# Nanobody variants against a thermonuclease family protein

The target is a thermonuclease family protein from the Brucella/Ochrobactrum group.

Target sequence: MARVIDGDTISIRQQRVRIAAIDACEKKQSGLLHGETWPCGLVARSYLRKMIDGKHVSCRIVDVDRYNRSVGQCFLENKDIGLAMVRAGQAEAMLRYLPRNHGIDIADYGYAENEARERLLGIWAADVESPPLYNHIGIVE

Starting nanobody sequence: QLQLVESGGGLVQAGGSMRLSCAASRNIGGVSMGWHRQAPGKQRELVAKIGNSKTYYADSVKGRFTISRDNTKNTVYLQMNSLKVEDTAVYYCAAEDHTTIEEYWGQGTQVTVSS

Predicted complex (target, then binder):
Amino acid sequence: MARVIDGDTISIRQQRVRIAAIDACEKKQSGLLHGETWPCGLVARSYLRKMIDGKHVSCRIVDVDRYNRSVGQCFLENKDIGLAMVRAGQAEAMLRYLPRNHGIDIADYGYAENEARERLLGIWAADVESPPLYNHIGIVE
Amino acid sequence: QLQLVESGGGLVQAGGSMRLSCAASRNIGGVSMGWHRQAPGKQRELVAKIGNSKTYYADSVKGRFTISRDNTKNTVYLQMNSLKVEDTAVYYCAAEDHTTIEEYWGQGTQVTVSS
């Protein structure tokens, strides 16, 4: 019943949900790995699809973003999907923009990202061109 | 689908050096490569890993071991210097294909460091 849109966005019962606390490569984004273009956006989407596509996923909505999309912490059974993406190196942790009282236990996200970075998992094995700052945070200050 | 063959292991005296090689059966583009080791009675541990422009080293080998690659030969190397008895282990070459999300392992090569 869940459908994957890209590496950090899913659809549940025709409602789009951006997975809270993470930022995956955009669908058309690429990096370089051992001399070849490596499609980090498609890889992140494929990883998430393999985990959850067509399965029962429940999300707790914690925010509405500046594009009026639901932002939620999503689970496959008892497994935090966003944390799993960060641990696999398929998304960065994006903890700065969580609302107050978000209710997410964020302690593990930092540790998971640091381990994935250190061990060169997923995106951390490649040279991924960082998007401009405004694109990364959605607002430029 | 991807085969890895290690070579270069053997017996070496403490303080010595050794270079391990891992030849891949095809182009390693889009594949991250690394070395693990397993000492007797211990769990397998990641020793070194090489991405596109970045390297990882376990704290126990940092400053003594160097991982490198030659894409024209589809080969990854582990240069091991200042070897200690504690470095004695079977060393495994491993590859992760991040597009298909699959792991590949070599058969391992023994490194024995004598005092």

Every structure and binding effect described here is computed, not measured.

1. Glu96, in the nanobody's CDR3, only grazes the target's Leu121. Does Glu96→Phe raise binding? It doesn't; predicted binding falls, and the starting sequence remains the working design. The variant cannot be placed reliably on the target, so its contacts are unknown. A nearby leucine might seem to invite a hydrophobic partner, but there may be no room for a ring, or the glutamate may help CDR3 hold its shape.

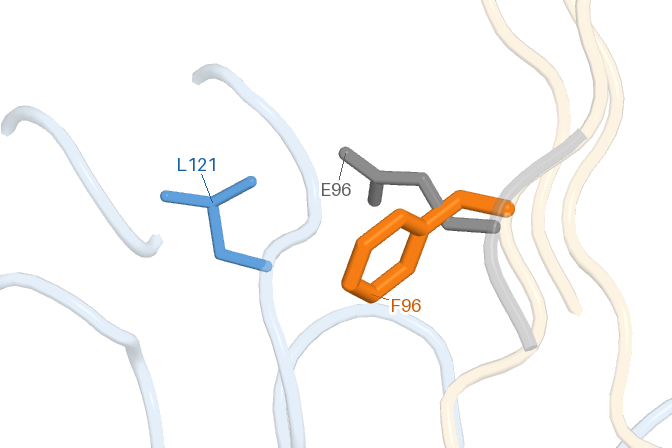
Glu96→Phe beside target Leu121, with the old side chain in gray, the new one in orange and the target in blue. In every panel, a dashed line is a polar contact in that particular model; the text goes by what most predictions agree on, which may be fewer bonds.

2. Ser53, in CDR2, forms a hydrogen bond with the target's Asp127. Could Ser53→Gly boost the nanobody's affinity? No, it is predicted to reduce binding, and serine stays. No dependable model of the complex emerges. Glycine has no hydroxyl to offer the aspartate and also makes a loop more flexible, so either effect could account for the loss.

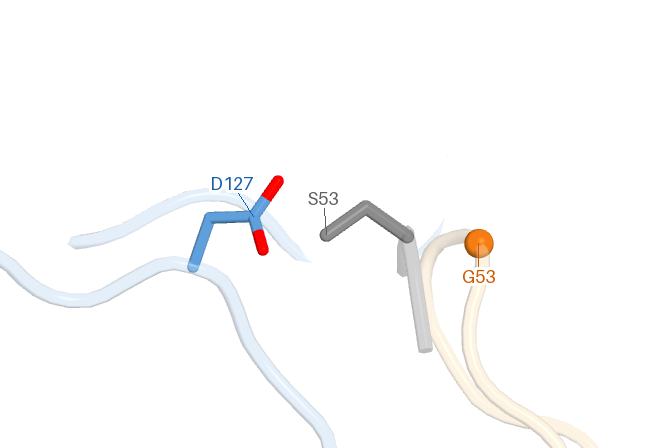
Ser53→Gly, shown with target Asp127.

3. Asn52, in CDR2, lies against the target's Leu32, Leu33, Ala126 and Asp127. It hydrogen-bonds to target Asp127 and to the backbone of His34 and Gly35, and its own backbone pairs with that of Ala125. Does the Asn52→Trp variant bind more tightly or more loosely than the working design? More loosely, by prediction, so it is set aside. Its position on the target is uncertain, but an indole is probably too bulky for such a closely surrounded site.

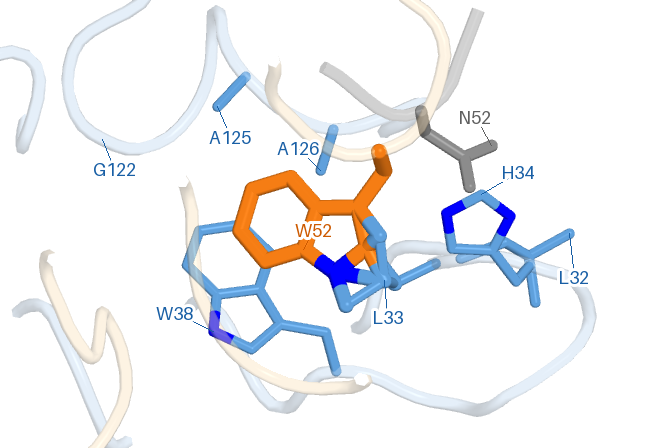
Asn52→Trp among target Leu32, Leu33, His34, Trp38, Ala125 and Ala126.

4. Asn52→Ser puts a smaller polar side chain into that same network of hydrogen bonds. Should it be avoided? Not necessarily; it is neutral in the prediction, though the working design keeps asparagine. Serine bonds to the backbone of target Leu32 and His34, preserves the main-chain bond to Ala125 and rests against Ala126. The bond to target Asp127 goes, and nanobody Lys54 comes near the like charge of target Arg117. A compact side chain that can reach the target's backbone seems to be enough here.

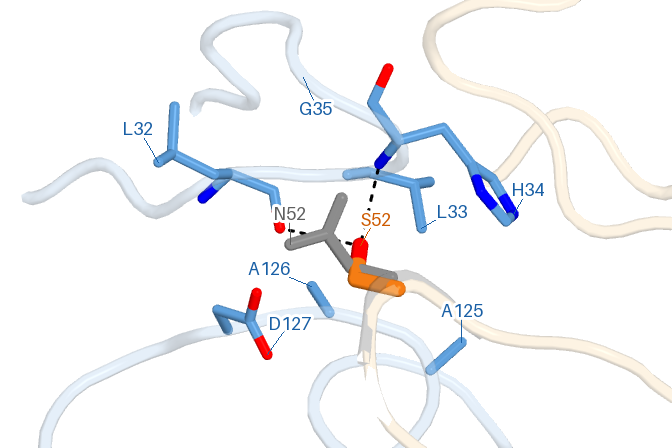
Asn52→Ser with the target stretches Leu32 to Gly35 and Ala125 to Asp127.

5. Asn27, in CDR1, makes only glancing contact with the target's Glu36. Could Asn27→Phe weaken the interaction? That is unlikely; computed binding stays similar, and the working design is unchanged. The ring does settle against Glu36, but a charged side chain offers little hydrophobic surface, which may be why the added contact brings no clear benefit.

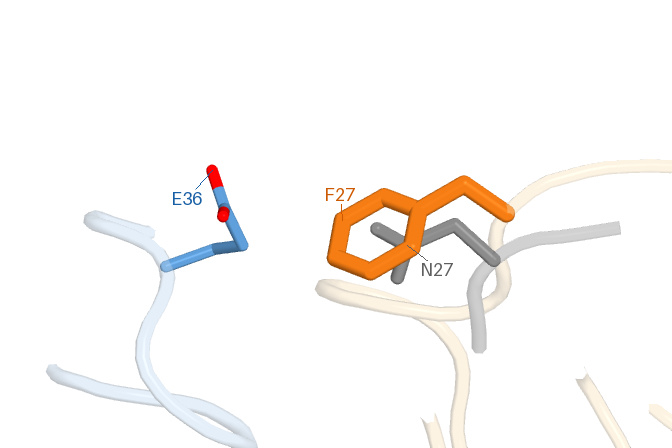
Asn27→Phe next to target Glu36.

6. Gly30, in CDR1, shares a main-chain hydrogen bond with the target's Leu33. Does Gly30→Ser raise binding? It doesn't; the model predicts a drop, and glycine is retained. There is no trustworthy bound structure to inspect. Serine could in principle make the same bond, so the loop may depend on glycine's small size or on backbone angles that other residues adopt less easily.

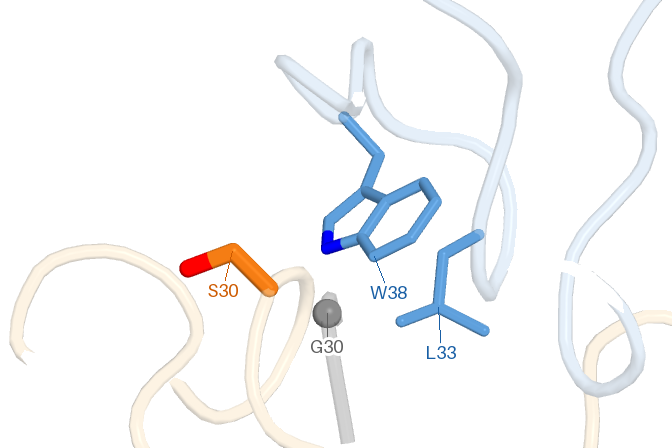
Gly30→Ser near target Leu33 and Trp38.

7. Gly51, in CDR2, sits just within reach of the target's Leu33, His34, Leu120 and Ala125. Could Gly51→Trp boost affinity? No, binding is expected to decline, and the substitution is dropped. The prediction finds no convincing way to seat this variant. Whatever space lies between the glycine and these target residues is probably much smaller than a tryptophan.

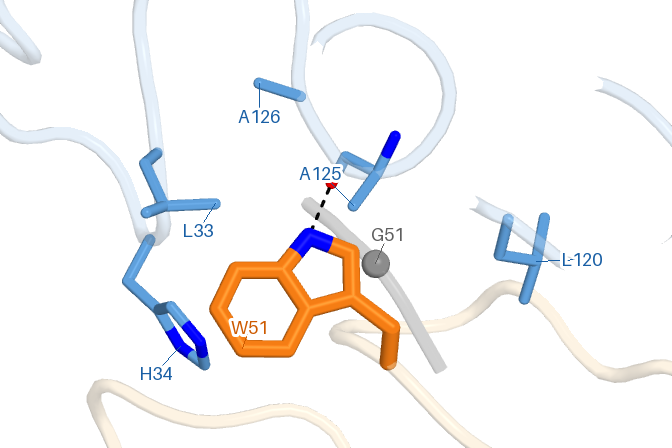
Gly51→Trp among target Leu33, His34, Leu120, Ala125 and Ala126.

8. Gly51→Ala adds only a methyl group at that same lightly contacted site. Does this variant bind more tightly or more loosely than the working design? Far more tightly, according to the prediction, and it becomes the working design. Ala51 nestles against target Ala125. Nanobody Ile28 now lies against target His34, and the backbones of Ile28 and Asn52 both hydrogen-bond to that histidine. In exchange, Asn52 gives up its main-chain bond to target Ala125 and its close fit against Ala126 and Asp127. The methyl probably fills a gap that glycine leaves empty and tryptophan overfills, and it may also steady the loop.

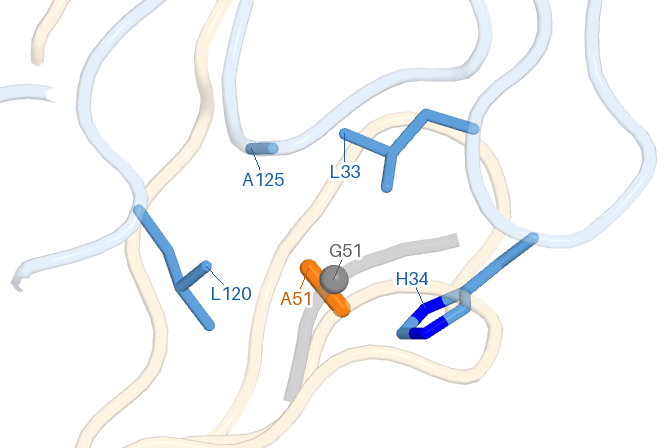
Gly51→Ala with target Leu33, His34, Leu120 and Ala125.

9. His98, in CDR3, is tucked against the target's Leu33, Trp38, Leu121 and Ala125, and its backbone hydrogen-bonds to Trp38. Should His98→Leu be avoided? Yes, predicted binding drops, so histidine stays. Leucine keeps these contacts except the one with Leu121, and nanobody Ile101 and Asn52 gain contacts with target Tyr47 and Ala125, respectively. CDR1 also rearranges: Gly29 replaces Ile28 as a partner of target His34, and Gly30 loses its bond to target Leu33. The flat histidine ring may seat the neighbouring loops in a way that a branched side chain cannot.

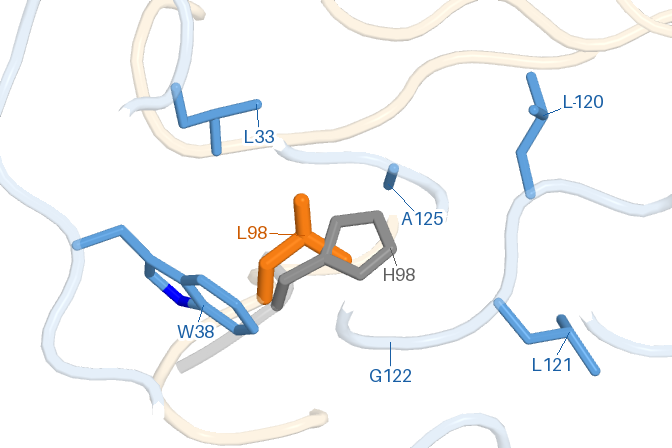
His98→Leu among target Leu33, Trp38, Leu120, Leu121, Gly122 and Ala125.

10. Thr99, in CDR3, hydrogen-bonds to the target's Trp38 and leans on Val43. Could Thr99→Trp weaken the interaction? Yes, it is predicted to weaken it greatly, and threonine is kept. The tryptophan meets target Pro39 and makes neither original contact. As in the previous variant, nanobody Asn52 and Ile101 gain contacts, while Ile28 and Gly30 lose their bonds to target His34 and Leu33. Threonine probably suits the site because it supplies a hydroxyl and a methyl in very little space.

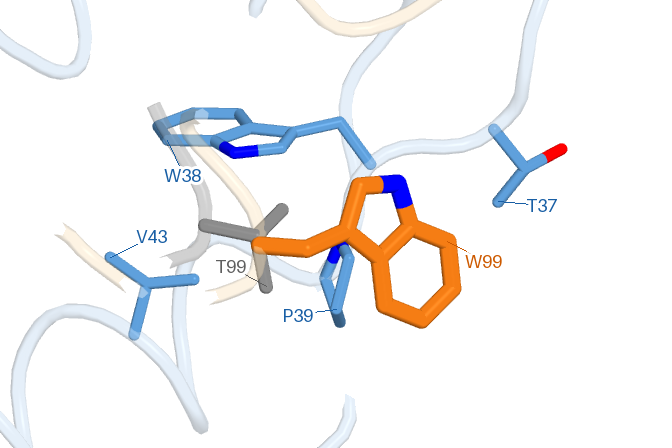
Thr99→Trp beside target Thr37, Trp38, Pro39 and Val43.

11. The nanobody's Ser32, in CDR1, brushes the target's Leu33 and His34. Does Ser32→Val raise binding? It doesn't; predicted binding is flat, and the working design keeps serine. Valine fits against target Leu33, and nanobody Asn52 gains a bond to the backbone of target Ala125. However, nanobody Ile28 and His98 ease away from target His34 and Ala125, respectively, and nanobody Lys49 loses its bond to the backbone of target Leu120. The gains and losses plausibly cancel.

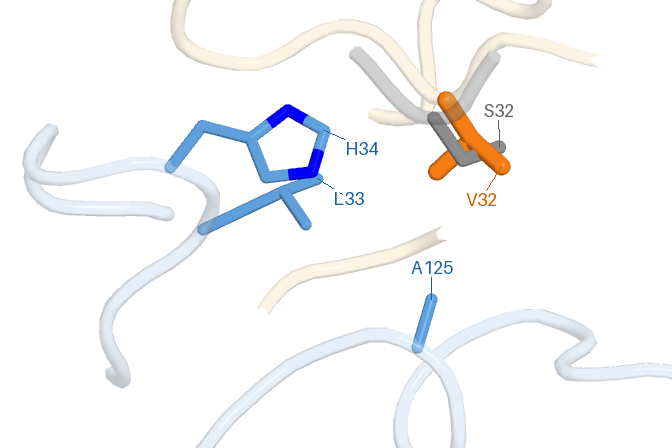
Ser32→Val near target Leu33, His34 and Ala125.

12. Thr100, in CDR3, has only a marginal contact with the target's Lys50. Could Thr100→Trp boost affinity? No, computed binding falls sharply, and the variant is discarded. The tryptophan finds no lasting partner on the target. Meanwhile nanobody Ile28 loses its hold on target His34, and nanobody His98 parts from target Leu121. The large ring may disturb CDR3 and shift the whole nanobody, which suggests that a residue with little direct contact is not always free to change.

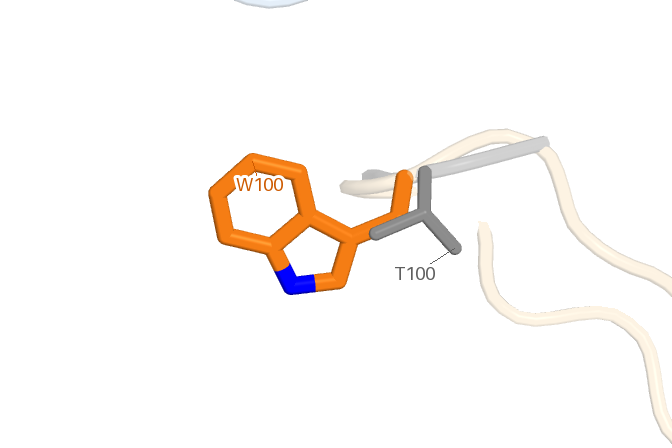
Thr100→Trp, with no target residue close enough to be drawn.

13. In the working design, Ile101 of CDR3 just reaches the target's Gln90. Does the Ile101→Phe variant bind more tightly or more loosely? More tightly, in the prediction, and Phe101 joins Ala51 in the working design. The ring lies against target Val43 and Tyr47, one turn apart on a helix, while contacts elsewhere hold steady. Phenylalanine's greater reach and flat face probably let it cover this hydrophobic patch better than isoleucine does.

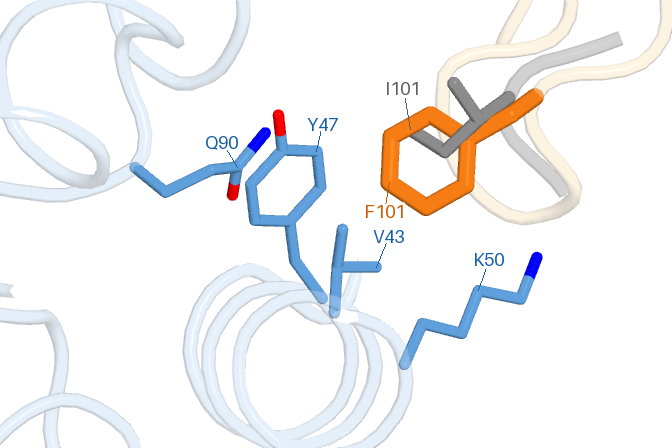
Ile101→Phe with target Val43, Tyr47, Lys50 and Gln90.

14. Ala51, in CDR2, rests against the target's Ala125. Should Ala51→Trp be avoided? Yes, modelled binding drops steeply, and alanine stays. Once again, tryptophan at this position leaves the nanobody without a credible placement on the target. The likely reading is that the snug fit of the methyl is lost and the indole crowds the site, even with Phe101 helping elsewhere.

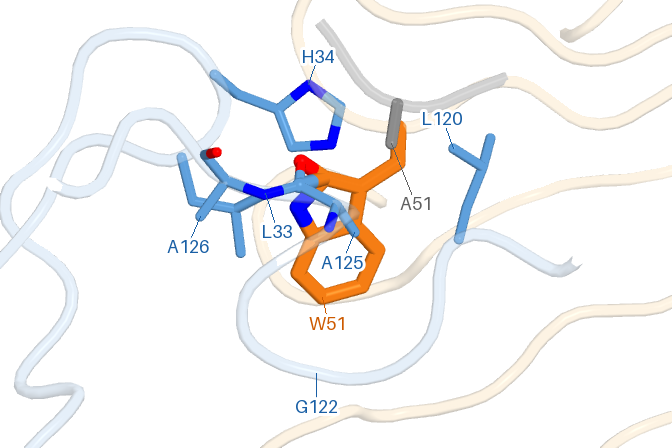
Ala51→Trp among target Leu33, His34, Leu120, Gly122, Ala125 and Ala126.

15. Lys54, in CDR2, runs alongside the target's Leu120 and hydrogen-bonds to the backbone of Trp124 and Ala126. Could Lys54→Val weaken the interaction? Yes, it is expected to, so lysine is retained. Valine still contacts Leu120 but makes neither hydrogen bond, and nanobody Lys49 loses its bond to that leucine's backbone. Lysine appears to do two jobs here, with its carbon chain covering the leucine and its amino group reaching backbone carbonyls. Valine can do only the first.

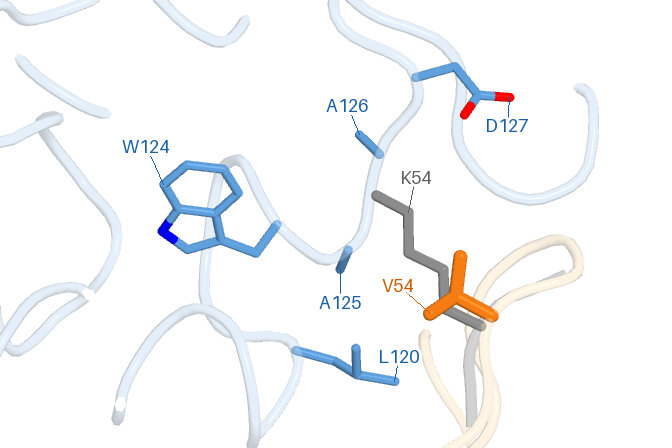
Lys54→Val beside target Leu120 and the stretch from Trp124 to Asp127.

16. His98, in CDR3, now sits against the target's Leu33, Trp38 and Ala125, with its backbone still bonded to Trp38. Does His98→Thr raise binding? It doesn't; predicted binding is much lower, and histidine remains. Threonine touches target Leu33 and Trp38 and hydrogen-bonds to the latter, but loses Ala125. The backbone of nanobody Thr100 gains a bond to target Lys50, while Ile28 loosens against target His34 and Gly30 loses its bond to target Leu33. Both leucine and threonine at position 98 disturb CDR1, suggesting that the ring's shape matters beyond its own contacts.

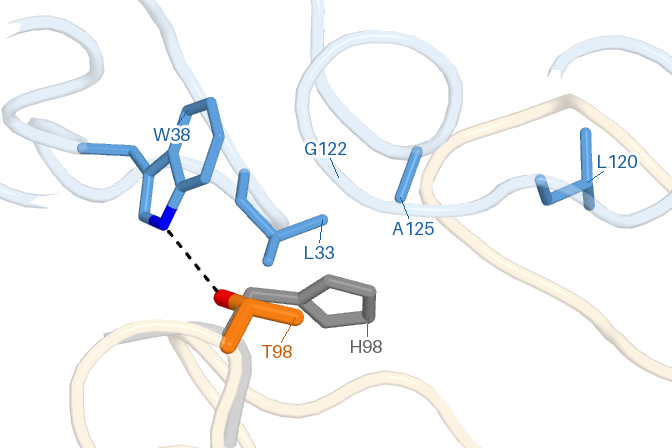
His98→Thr among target Leu33, Trp38, Leu120, Gly122 and Ala125.

17. The nanobody's Ser32 still only skims the target's Leu33 and His34. Could Ser32→Val boost affinity in the present working design? Yes, it is predicted to boost binding, and Val32 is carried forward. The valine makes only light contact with target Leu33 and Ala125. Nanobody His98 gains a contact with target Gly122, and Lys49 again loses its bond to the backbone of target Leu120. The same substitution is neutral in variant 11, which differs only in having Ile101, so its value seems to depend on Phe101. The contacts do not clearly explain why.

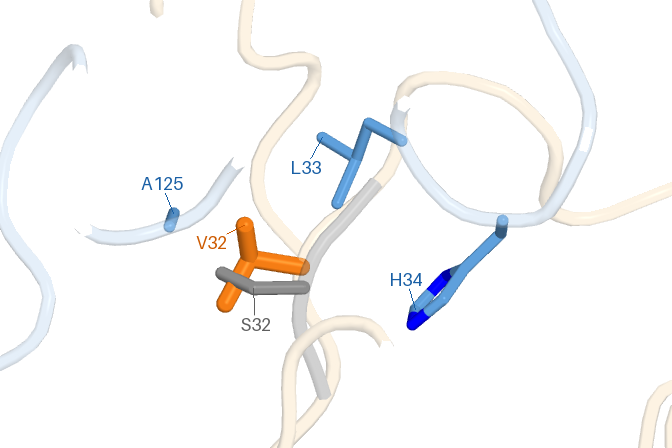
Ser32→Val, shown with target Leu33, His34 and Ala125.

18. Thr55, in CDR2, is in faint contact with the target's Leu120. Does the Thr55→Ala variant bind more tightly or more loosely than the working design? Neither; it is predicted to bind about as well, and threonine is left in place. Alanine meets Leu120 just as faintly, so threonine's hydroxyl and methyl probably add little to the interface.

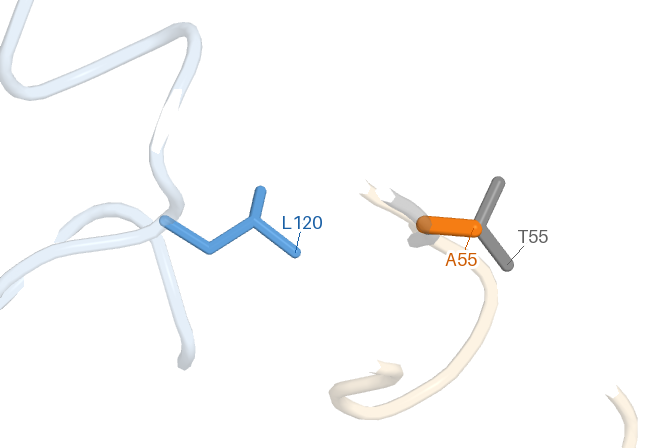
Thr55→Ala next to target Leu120.

The best design overall is variant 17, which carries Ser32→Val/Gly51→Ala/Ile101→Phe. It is predicted to bind far better than the starting nanobody, and its interface is modelled with confidence.

Final nanobody sequence: QLQLVESGGGLVQAGGSMRLSCAASRNIGGVVMGWHRQAPGKQRELVAKIANSKTYYADSVKGRFTISRDNTKNTVYLQMNSLKVEDTAVYYCAAEDHTTFEEYWGQGTQVTVSS

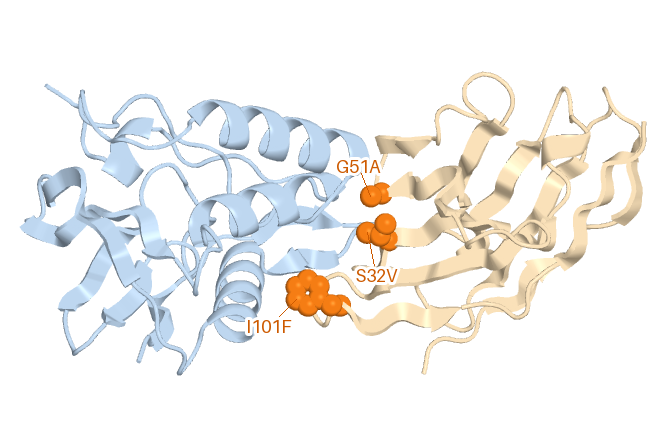
The whole final complex, with the target in pale blue, the nanobody in pale orange and the side chains of Val32, Ala51 and Phe101 as orange spheres.

The predictions favor a binder that grips the target around Leu33, His34 and Trp38, follows the stretch from Glu118 to Asp127, and covers the helix at Val43 and Tyr47. CDR1 works mainly through the backbone of Ile28, Gly30 and Val31, with framework Arg69 also holding target His34. Glycine is preferred to serine at nanobody position 30, and valine helps at 32 when Phe101 is present.

In CDR2, the favored side chains are alanine at 51, a compact polar residue such as asparagine or serine at 52, serine at 53 and the long lysine at 54. Nanobody Lys49 and Tyr56 also engage target Arg119 and Leu120, though no variant tests them. In CDR3, the predictions favor histidine at 98 and threonine at 99 against target Trp38, with phenylalanine at 101 on the helix.

The main thing to avoid is added bulk in the central loops: tryptophan lowers predicted binding at nanobody positions 51, 52, 99 and 100, as does phenylalanine at 96. Replacing His98 with leucine or threonine is also disfavored, as is removing the hydrogen-bonding groups at 53 and 54, while the substitutions tried at 27 and 55 make little difference. The predicted gains come from modest increases in hydrophobic size that leave most of the hydrogen-bond network intact.